A lone phenylalanine among charged helical side chains marked the site on the target, the flagellar FliJ protein from Thermus. The binder was an antibody Fv, numbered sequentially along each chain. Every verdict on binding, like every structure, was computed rather than measured.

Target: MWRTTRDPDALRASFIALREAVRRKALALEARYERKRRPLERARQEFLQLLEHLRQQGAEGRYPASLLKPALMREELRLKHLEAELSRLEDNFRKQVALLWTRARAKAARTMARAGINLDLDELFPEGKE

Starting design: VH: EVQLQQSGAELVKPGASVKLSCTASGFKFNRLYAHWVKQRPEQGLEWIGRIWVYPRFDKYDPKFQGKATITADTSSNTAYLQLSSLTSEDTAVYYCARGRGLEYWGQGTTLTVSS VL: DIVLTQSQKFMSTSVGDRVSVTCKASQNVGDDLAWYQQKPGQSPKALIYSASIRLSGVPDRFTGSGSGTDFTLTISNVQSEDLAEYFCQQDVGLTYTFGGGTKLEIK

This is the structural model for those sequences.
Amino acid sequence: MWRTTRDPDALRASFIALREAVRRKALALEARYERKRRPLERARQEFLQLLEHLRQQGAEGRYPASLLKPALMREELRLKHLEAELSRLEDNFRKQVALLWTRARAKAARTMARAGINLDLDELFPEGKE
Amino acid sequence: EVQLQQSGAELVKPGASVKLSCTASGFKFNRLYAHWVKQRPEQGLEWIGRIWVYPRFDKYDPKFQGKATITADTSSNTAYLQLSSLTSEDTAVYYCARGRGLEYWGQGTTLTVSS
Amino acid sequence: DIVLTQSQKFMSTSVGDRVSVTCKASQNVGDDLAWYQQKPGQSPKALIYSASIRLSGVPDRFTGSGSGTDFTLTISNVQSEDLAEYFCQQDVGLTYTFGGGTKLEIK
Repeated sequence: MWRTTRDPDALRASFIALREAVRRKALALEARYERKRRPLERARQEFLQLLEHLRQQGAEGRYPASLLKPALMREELRLKHLEAELSRLEDNFRKQVALLWTRARAKAARTMARAGINLDLDELFPEGKE
Repeated sequence: EVQLQQSGAELVKPGASVKLSCTASGFKFNRLYAHWVKQRPEQGLEWIGRIWVYPRFDKYDPKFQGKATITADTSSNTAYLQLSSLTSEDTAVYYCARGRGLEYWGQGTTLTVSS
Repeated sequence: DIVLTQSQKFMSTSVGDRVSVTCKASQNVGDDLAWYQQKPGQSPKALIYSASIRLSGVPDRFTGSGSGTDFTLTISNVQSEDLAEYFCQQDVGLTYTFGGGTKLEIK
């Protein structure tokens, strides 16, 4: 039962519980992010291996230079698009986690103000710091 | 290109705490994972935990919860491992590693816990 | 939670031989398994990612195979510089675990 309290120890315990709830949500977001990231990262590594192979073929003279350059440029562009998608996924995950902590700290601050109690938010919510 | 430089060897007494450091150079962003790994000769490699450098977001192997605390300072590109209530079981080489797939490794720091 | 077992702790071989290091996971990890090499006195070095994908600069004689629970690192045409300990590693659920290691000795 969560009610506003004037007992600092009870309030500290409620913030510890809030922190643990936010940590569970953040871990679930990370798991979801990883499920989306893995196939894209596998594809990126395969493109890197293909590029290494093409460059080796060019260095060994097995591929006309006039044909090799367009092939490399095409595959490099595909790789750049894939890397951009990976970066966007990571940025979205990072922002979602930061928002969870920003909201938790804001809730704790309002609760402390209402109760007239001053606890150290940086101590209680170190993940939300900065 | 990427280099991880760890702090020097430590000799400490049981019951004390120690804080090991790992400074990265050769890259310029603050969102890589920083990991710590313990190695004892008979026990192999044990993952301790990791931290996202920003936003700060840590996770530990259950065996090290309460024992280990991982922090980071983005302004100095340094990750830290603090070990508390040291025992002889904490005698090991400790590695830092960076990257999601543990792509970059430091040179290791030998910690000896001895009376 | 997930345990990786490398049943052979120690292996001995000769230059030019073919050797296989095995790793068994207690649960299905799909293809999310990596292999690391640690030479004496050195830090670990990543070799294989996603069960079978060699990292840049890793010789062709290192081959990873398997999926699910049973994985193998095969070293063909073993060279003297392959003297090392080899570890498998998984990161399903972003909890990283290593196998117990296999020390390869070259005669």

In this first baseline, VH CDR-H2 lay against target A26, L27, F93 and V97, while VL D31 and D32 paired with target R42 and R38.

The variant combining VH Y33R, W52F and Y54T with VL D32Q showed improved predicted binding and became the baseline. VH R33 traded a hydrogen bond to target E30 for a salt bridge with E34. The smaller VH F52 kept target F93 and touched E30 instead of E90, while VH T54 and V53 gained backbone hydrogen bonds to target R94. VL Q32 still rested on target R38, without the salt bridge. No single swap could take the credit.

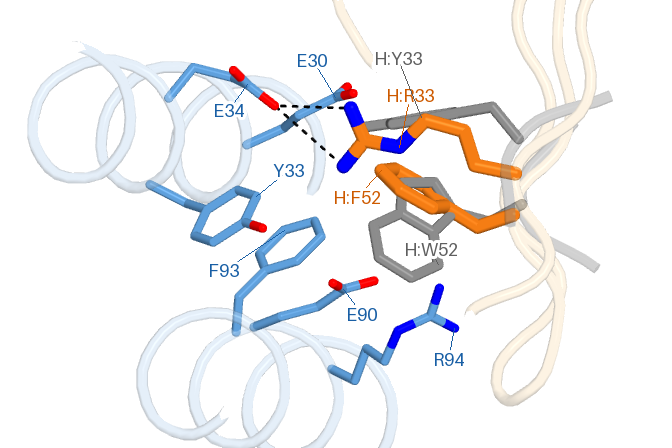
VH W52F and Y33R near target E30, E34 and F93, with old side chains gray, new ones orange and target residues blue. Only one of the repeated predictions is pictured each time, with dashes for its possible hydrogen bonds; only those that persist from model to model count as bonds in the text.

Compared with the baseline, the binder carrying VH T54D and P55V with VL I53E and L55Y showed a large loss of predicted affinity. No reliable pose emerged to explain it. Previously, VH P55 had nestled against target R94, V97 and A98, and VL I53 against target R42 and Q45.

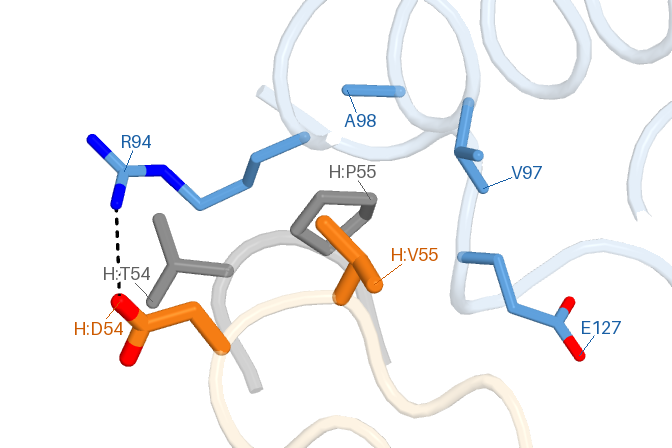
VH P55V and T54D near target R94, V97 and A98.

The consequence of VH R50K and D58Q with VL Q32E and L94T was much weaker predicted binding. The complex could not be placed with confidence, so disruption of the salt bridges from VH R50 to target E30 and VH D58 to target R23 was only a possibility.

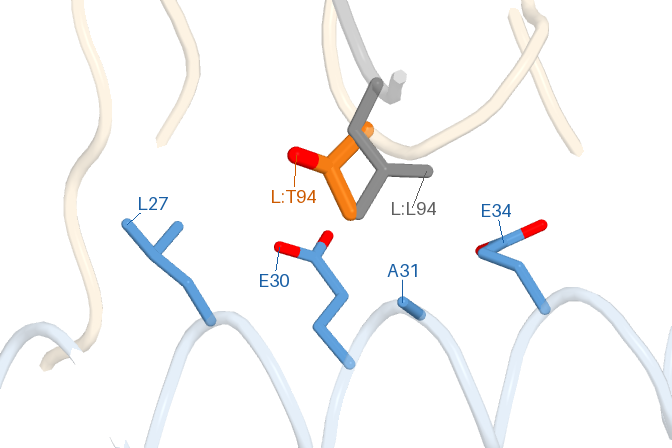
VL L94T near target E30, A31 and E34.

With VH F57L present, the modelled hold stayed about the same, and the baseline was kept. Leucine still covered target A26, L27 and E30 but missed F93, and VH K59 left target L27. A smaller hydrophobic side chain apparently sufficed.

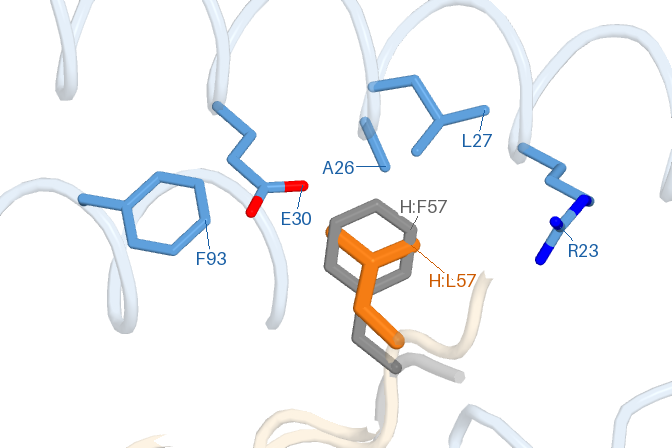
VH F57L near target A26, L27, E30 and F93.

The effect of VH R56G on predicted binding was detrimental. Both residues merely grazed target E127, but VH V53, P55 and F57 lost contacts with target R94, A98 and E30, respectively. Glycine's flexibility may have unsettled the loop.

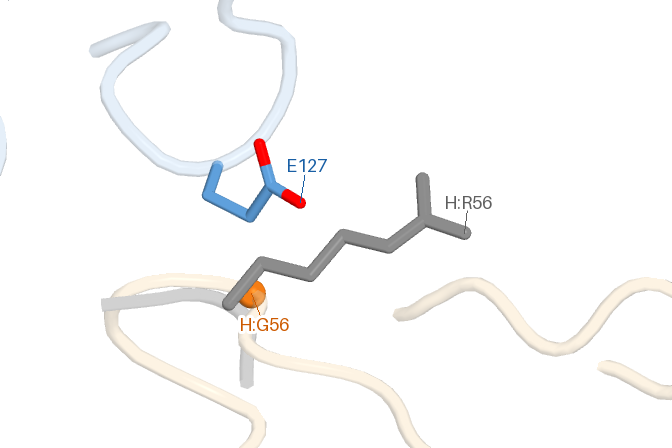
VH R56G near target E127.

For VH R33Q, F57L, D58E and K59S together, predicted affinity went down. VH Q33 hydrogen-bonded to target E30 in place of the E34 salt bridge, while VH E58 preserved the links to target R23. Neither VH L57 nor S59 reached target L27, and contacts with target F93 and A98 also thinned, suggesting poorer hydrophobic coverage.

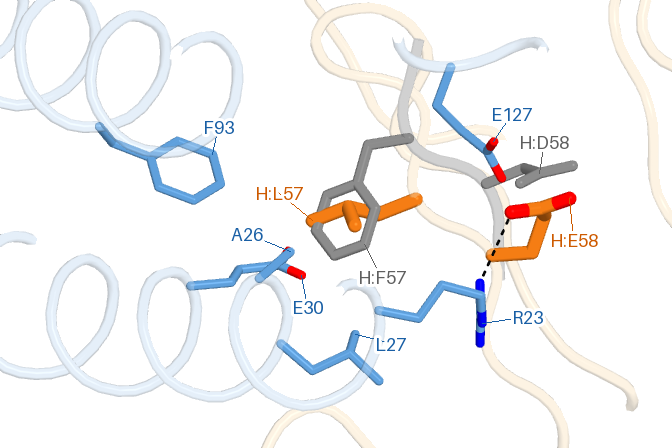
VH F57L and D58E near target R23, L27 and F93.

In predicted binding, the VH P55Y variant was impaired. Tyrosine kept target R94 and A98 but lost V97, and VH F57 slipped off target E30. New backbone hydrogen bonds from VH N30 and R31 to target E90 apparently did not compensate for a poorer fit.

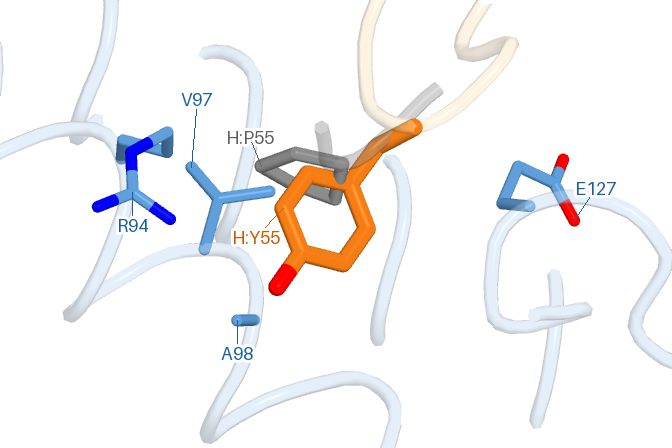
VH P55Y near target R94, V97 and A98.

Against the baseline, VH R33N showed little change in computed affinity and was not adopted. Asparagine gave up the salt bridge to target E34 and found no lasting partner, so that bridge seemed dispensable.

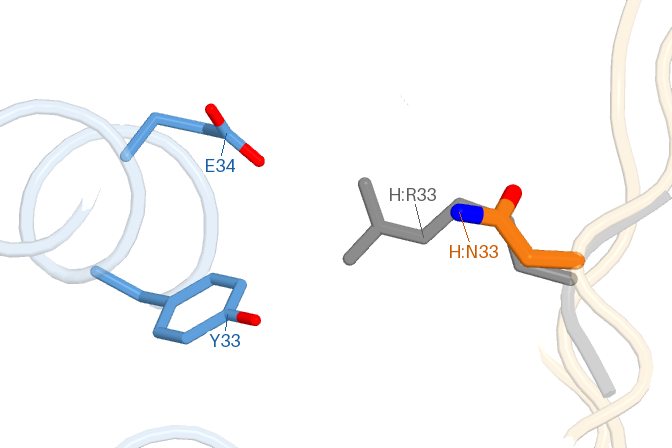
VH R33N near target Y33 and E34.

The VH F57N swap resulted in greatly weakened predicted binding, with no trustworthy pose. Phenylalanine had covered target A26, L27, E30 and F93. Since leucine was tolerated, this largely nonpolar patch probably needed a hydrophobic partner, which a small amide could not supply.

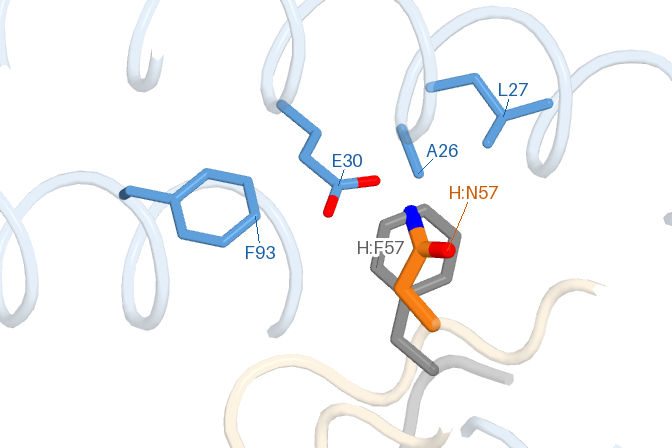
VH F57N, laid onto the baseline pose, near target A26, L27, E30 and F93.

With VH P55T in place, the modelled hold loosened sharply. Threonine only brushed target R94, V97 and A98, where proline had sat snugly, and nearby contacts shifted much as with tyrosine. Both results suggested that proline's compact ring supplied packing and loop shape together.

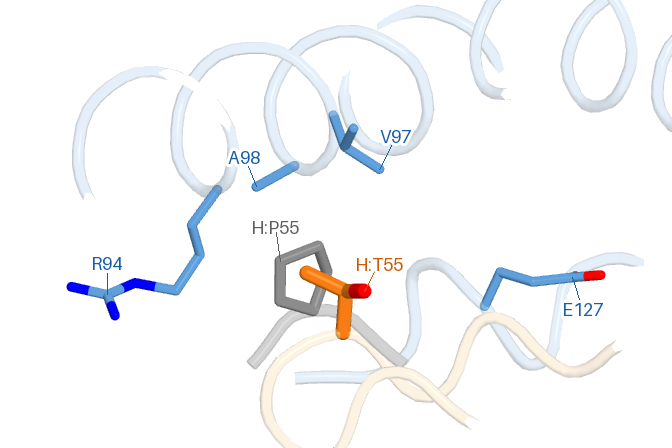
VH P55T near target R94, V97 and A98.

The predicted effect of VH F52Y, T54I and F57G with VL R54F was severely detrimental. No dependable pose was found. Stripping the hydrophobic side chain from VH 57 was a plausible cause, but the other swaps also altered residues that had contacted target F93, R94 and Q49.

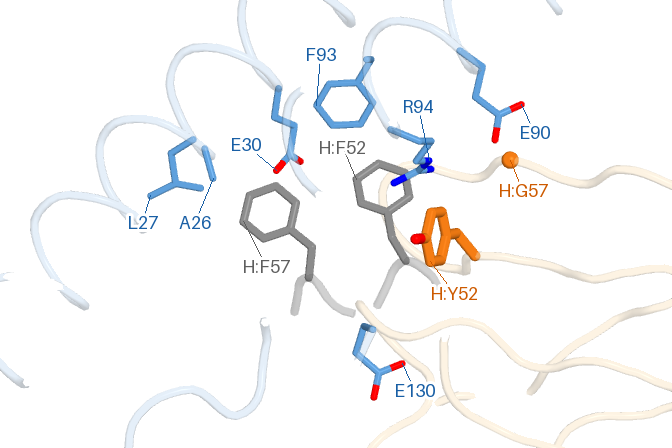
VH F52Y and F57G near target L27, E30 and F93.

For VH R100K, predicted affinity was essentially flat, and the baseline stood. Arginine had leaned on target R37, whereas lysine formed a salt bridge with target E90, perhaps an even exchange.

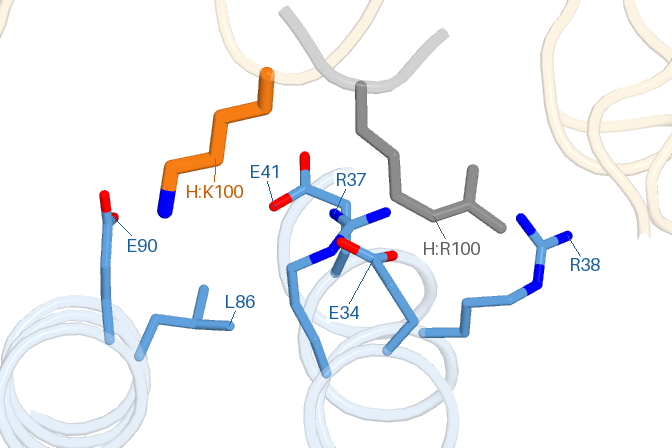
VH R100K near target R37 and E90.

The variant with VH R31Y, R50L and V53N plus VL I53L was badly impaired in predicted binding. It removed the charges that had paired VH R31 with target D91 and VH R50 with target E30, but without a credible pose the cause remained open.

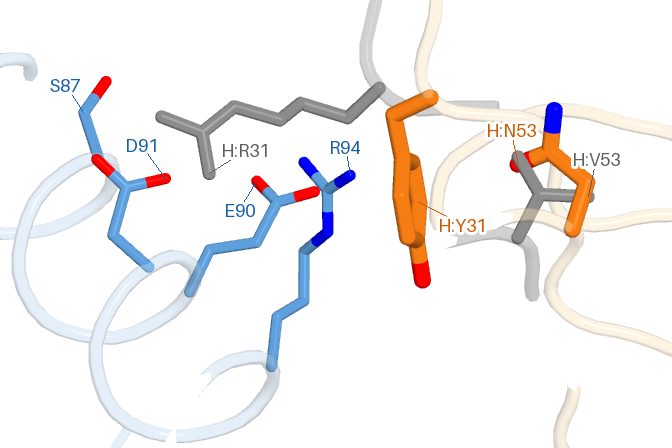
VH R31Y and V53N near target E90, D91 and R94.

Relative to the baseline, the binder carrying VH R100Y lost predicted affinity. Tyrosine kept target R37 and added E41, and VL G57 gained a backbone hydrogen bond to target E52, while VH V53 lost its own to target R94. These contacts gave no clear explanation, though the tolerance for lysine suggested that positive charge mattered.

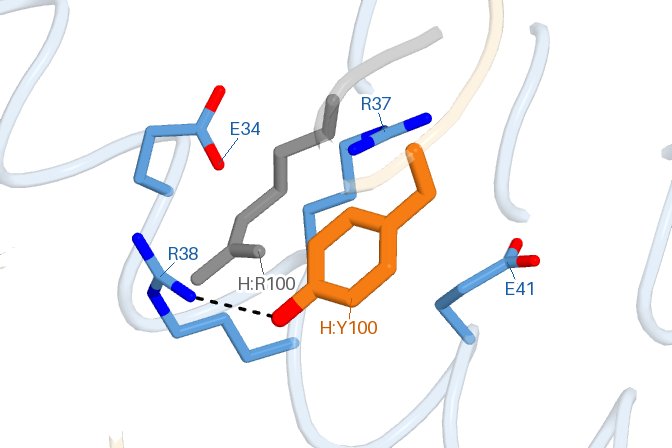
VH R100Y near target R37 and E41.

The consequence of VH L32D, R33K and V53I with VL R54Y was roughly preserved predicted binding, and none was carried forward. VH D32 stayed at the fringe of target R94, and VH K33 bridged to target E30 instead of E34. Backbone hydrogen bonds from VH 53 to target R94 and VL 54 to target Q49 disappeared, so neither looked essential.

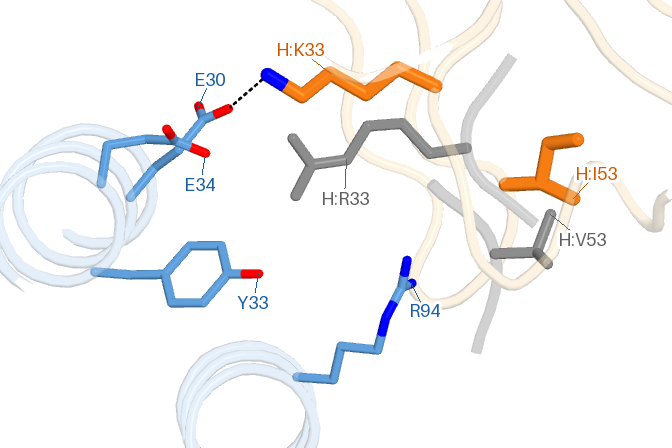
VH R33K and V53I near target E30, E34 and R94.

With VL Y49W present, the modelled hold tightened, giving a new baseline. This framework tyrosine had scarcely reached target R37 and E41, but tryptophan lay against R38, E41 and R42, and VL S50 gained a hydrogen bond to target R42. The larger ring probably covered the nonpolar stems of these charged side chains.

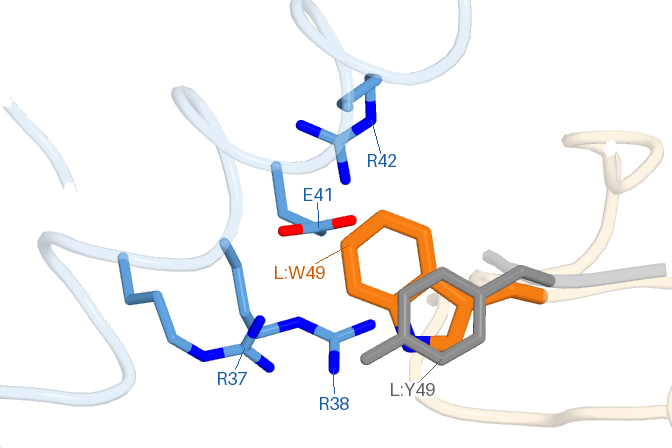
VL Y49W near target R38, E41 and R42.

The effect of VH L32G on predicted binding was favorable, and the swap was kept. In CDR-H1, leucine had only skimmed target R94, whereas glycine made a backbone hydrogen bond to target E90, perhaps because the loop could approach more closely. VH R31 lost a salt bridge to target E90, but VH R33 gained one to target E30, and VH R100 settled against target E41.

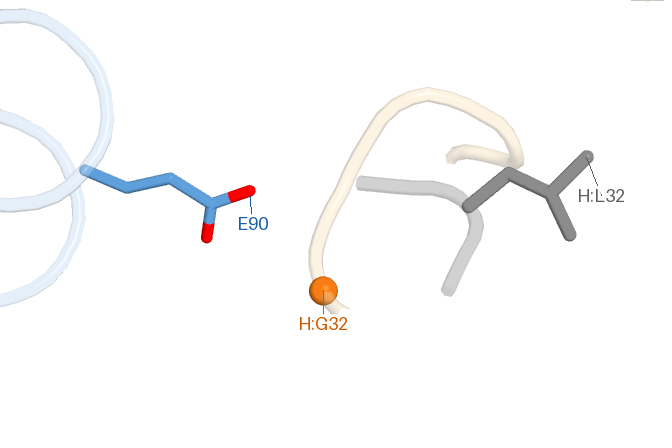
VH L32G near target E90, with the old binder laid onto the new pose.

The best design thus carried VH L32G, Y33R, W52F and Y54T with VL D32Q and Y49W. It was predicted to bind far better than the start, through a confidently modelled interface.

Final design: VH: EVQLQQSGAELVKPGASVKLSCTASGFKFNRGRAHWVKQRPEQGLEWIGRIFVTPRFDKYDPKFQGKATITADTSSNTAYLQLSSLTSEDTAVYYCARGRGLEYWGQGTTLTVSS VL: DIVLTQSQKFMSTSVGDRVSVTCKASQNVGDQLAWYQQKPGQSPKALIWSASIRLSGVPDRFTGSGSGTDFTLTISNVQSEDLAEYFCQQDVGLTYTFGGGTKLEIK

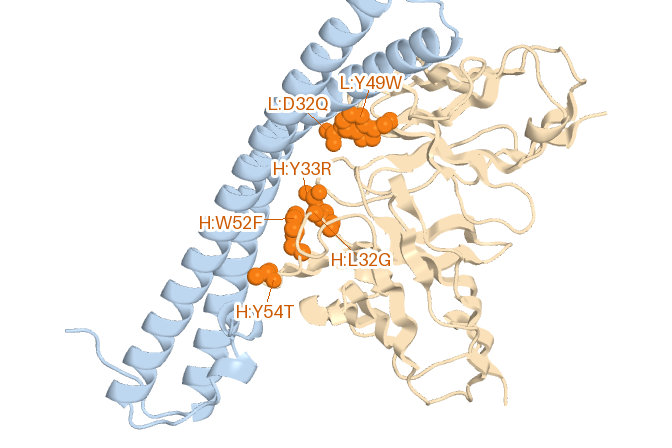
The whole final complex, with the target pale blue, the binder pale orange and side chains differing from the start as orange spheres.

Overall, the predictions favored a hydrophobic CDR-H2 center: VH F52 against target F93, proline at VH 55 against target V97 and A98, and phenylalanine or leucine at VH 57 over target A26 and L27. Around it, they favored glycine at VH 32 beside target E90, a positive side chain at VH 100, and tryptophan at VL 49 across target R38, E41 and R42. Salt bridges from VH R31, R50 and D58 to target D91, E30 and R23 were retained, though never tested singly, while VH 33 was more forgiving. The swaps to avoid were a small polar residue at VH 57, tyrosine or threonine at VH 55, glycine at VH 56 and tyrosine at VH 100.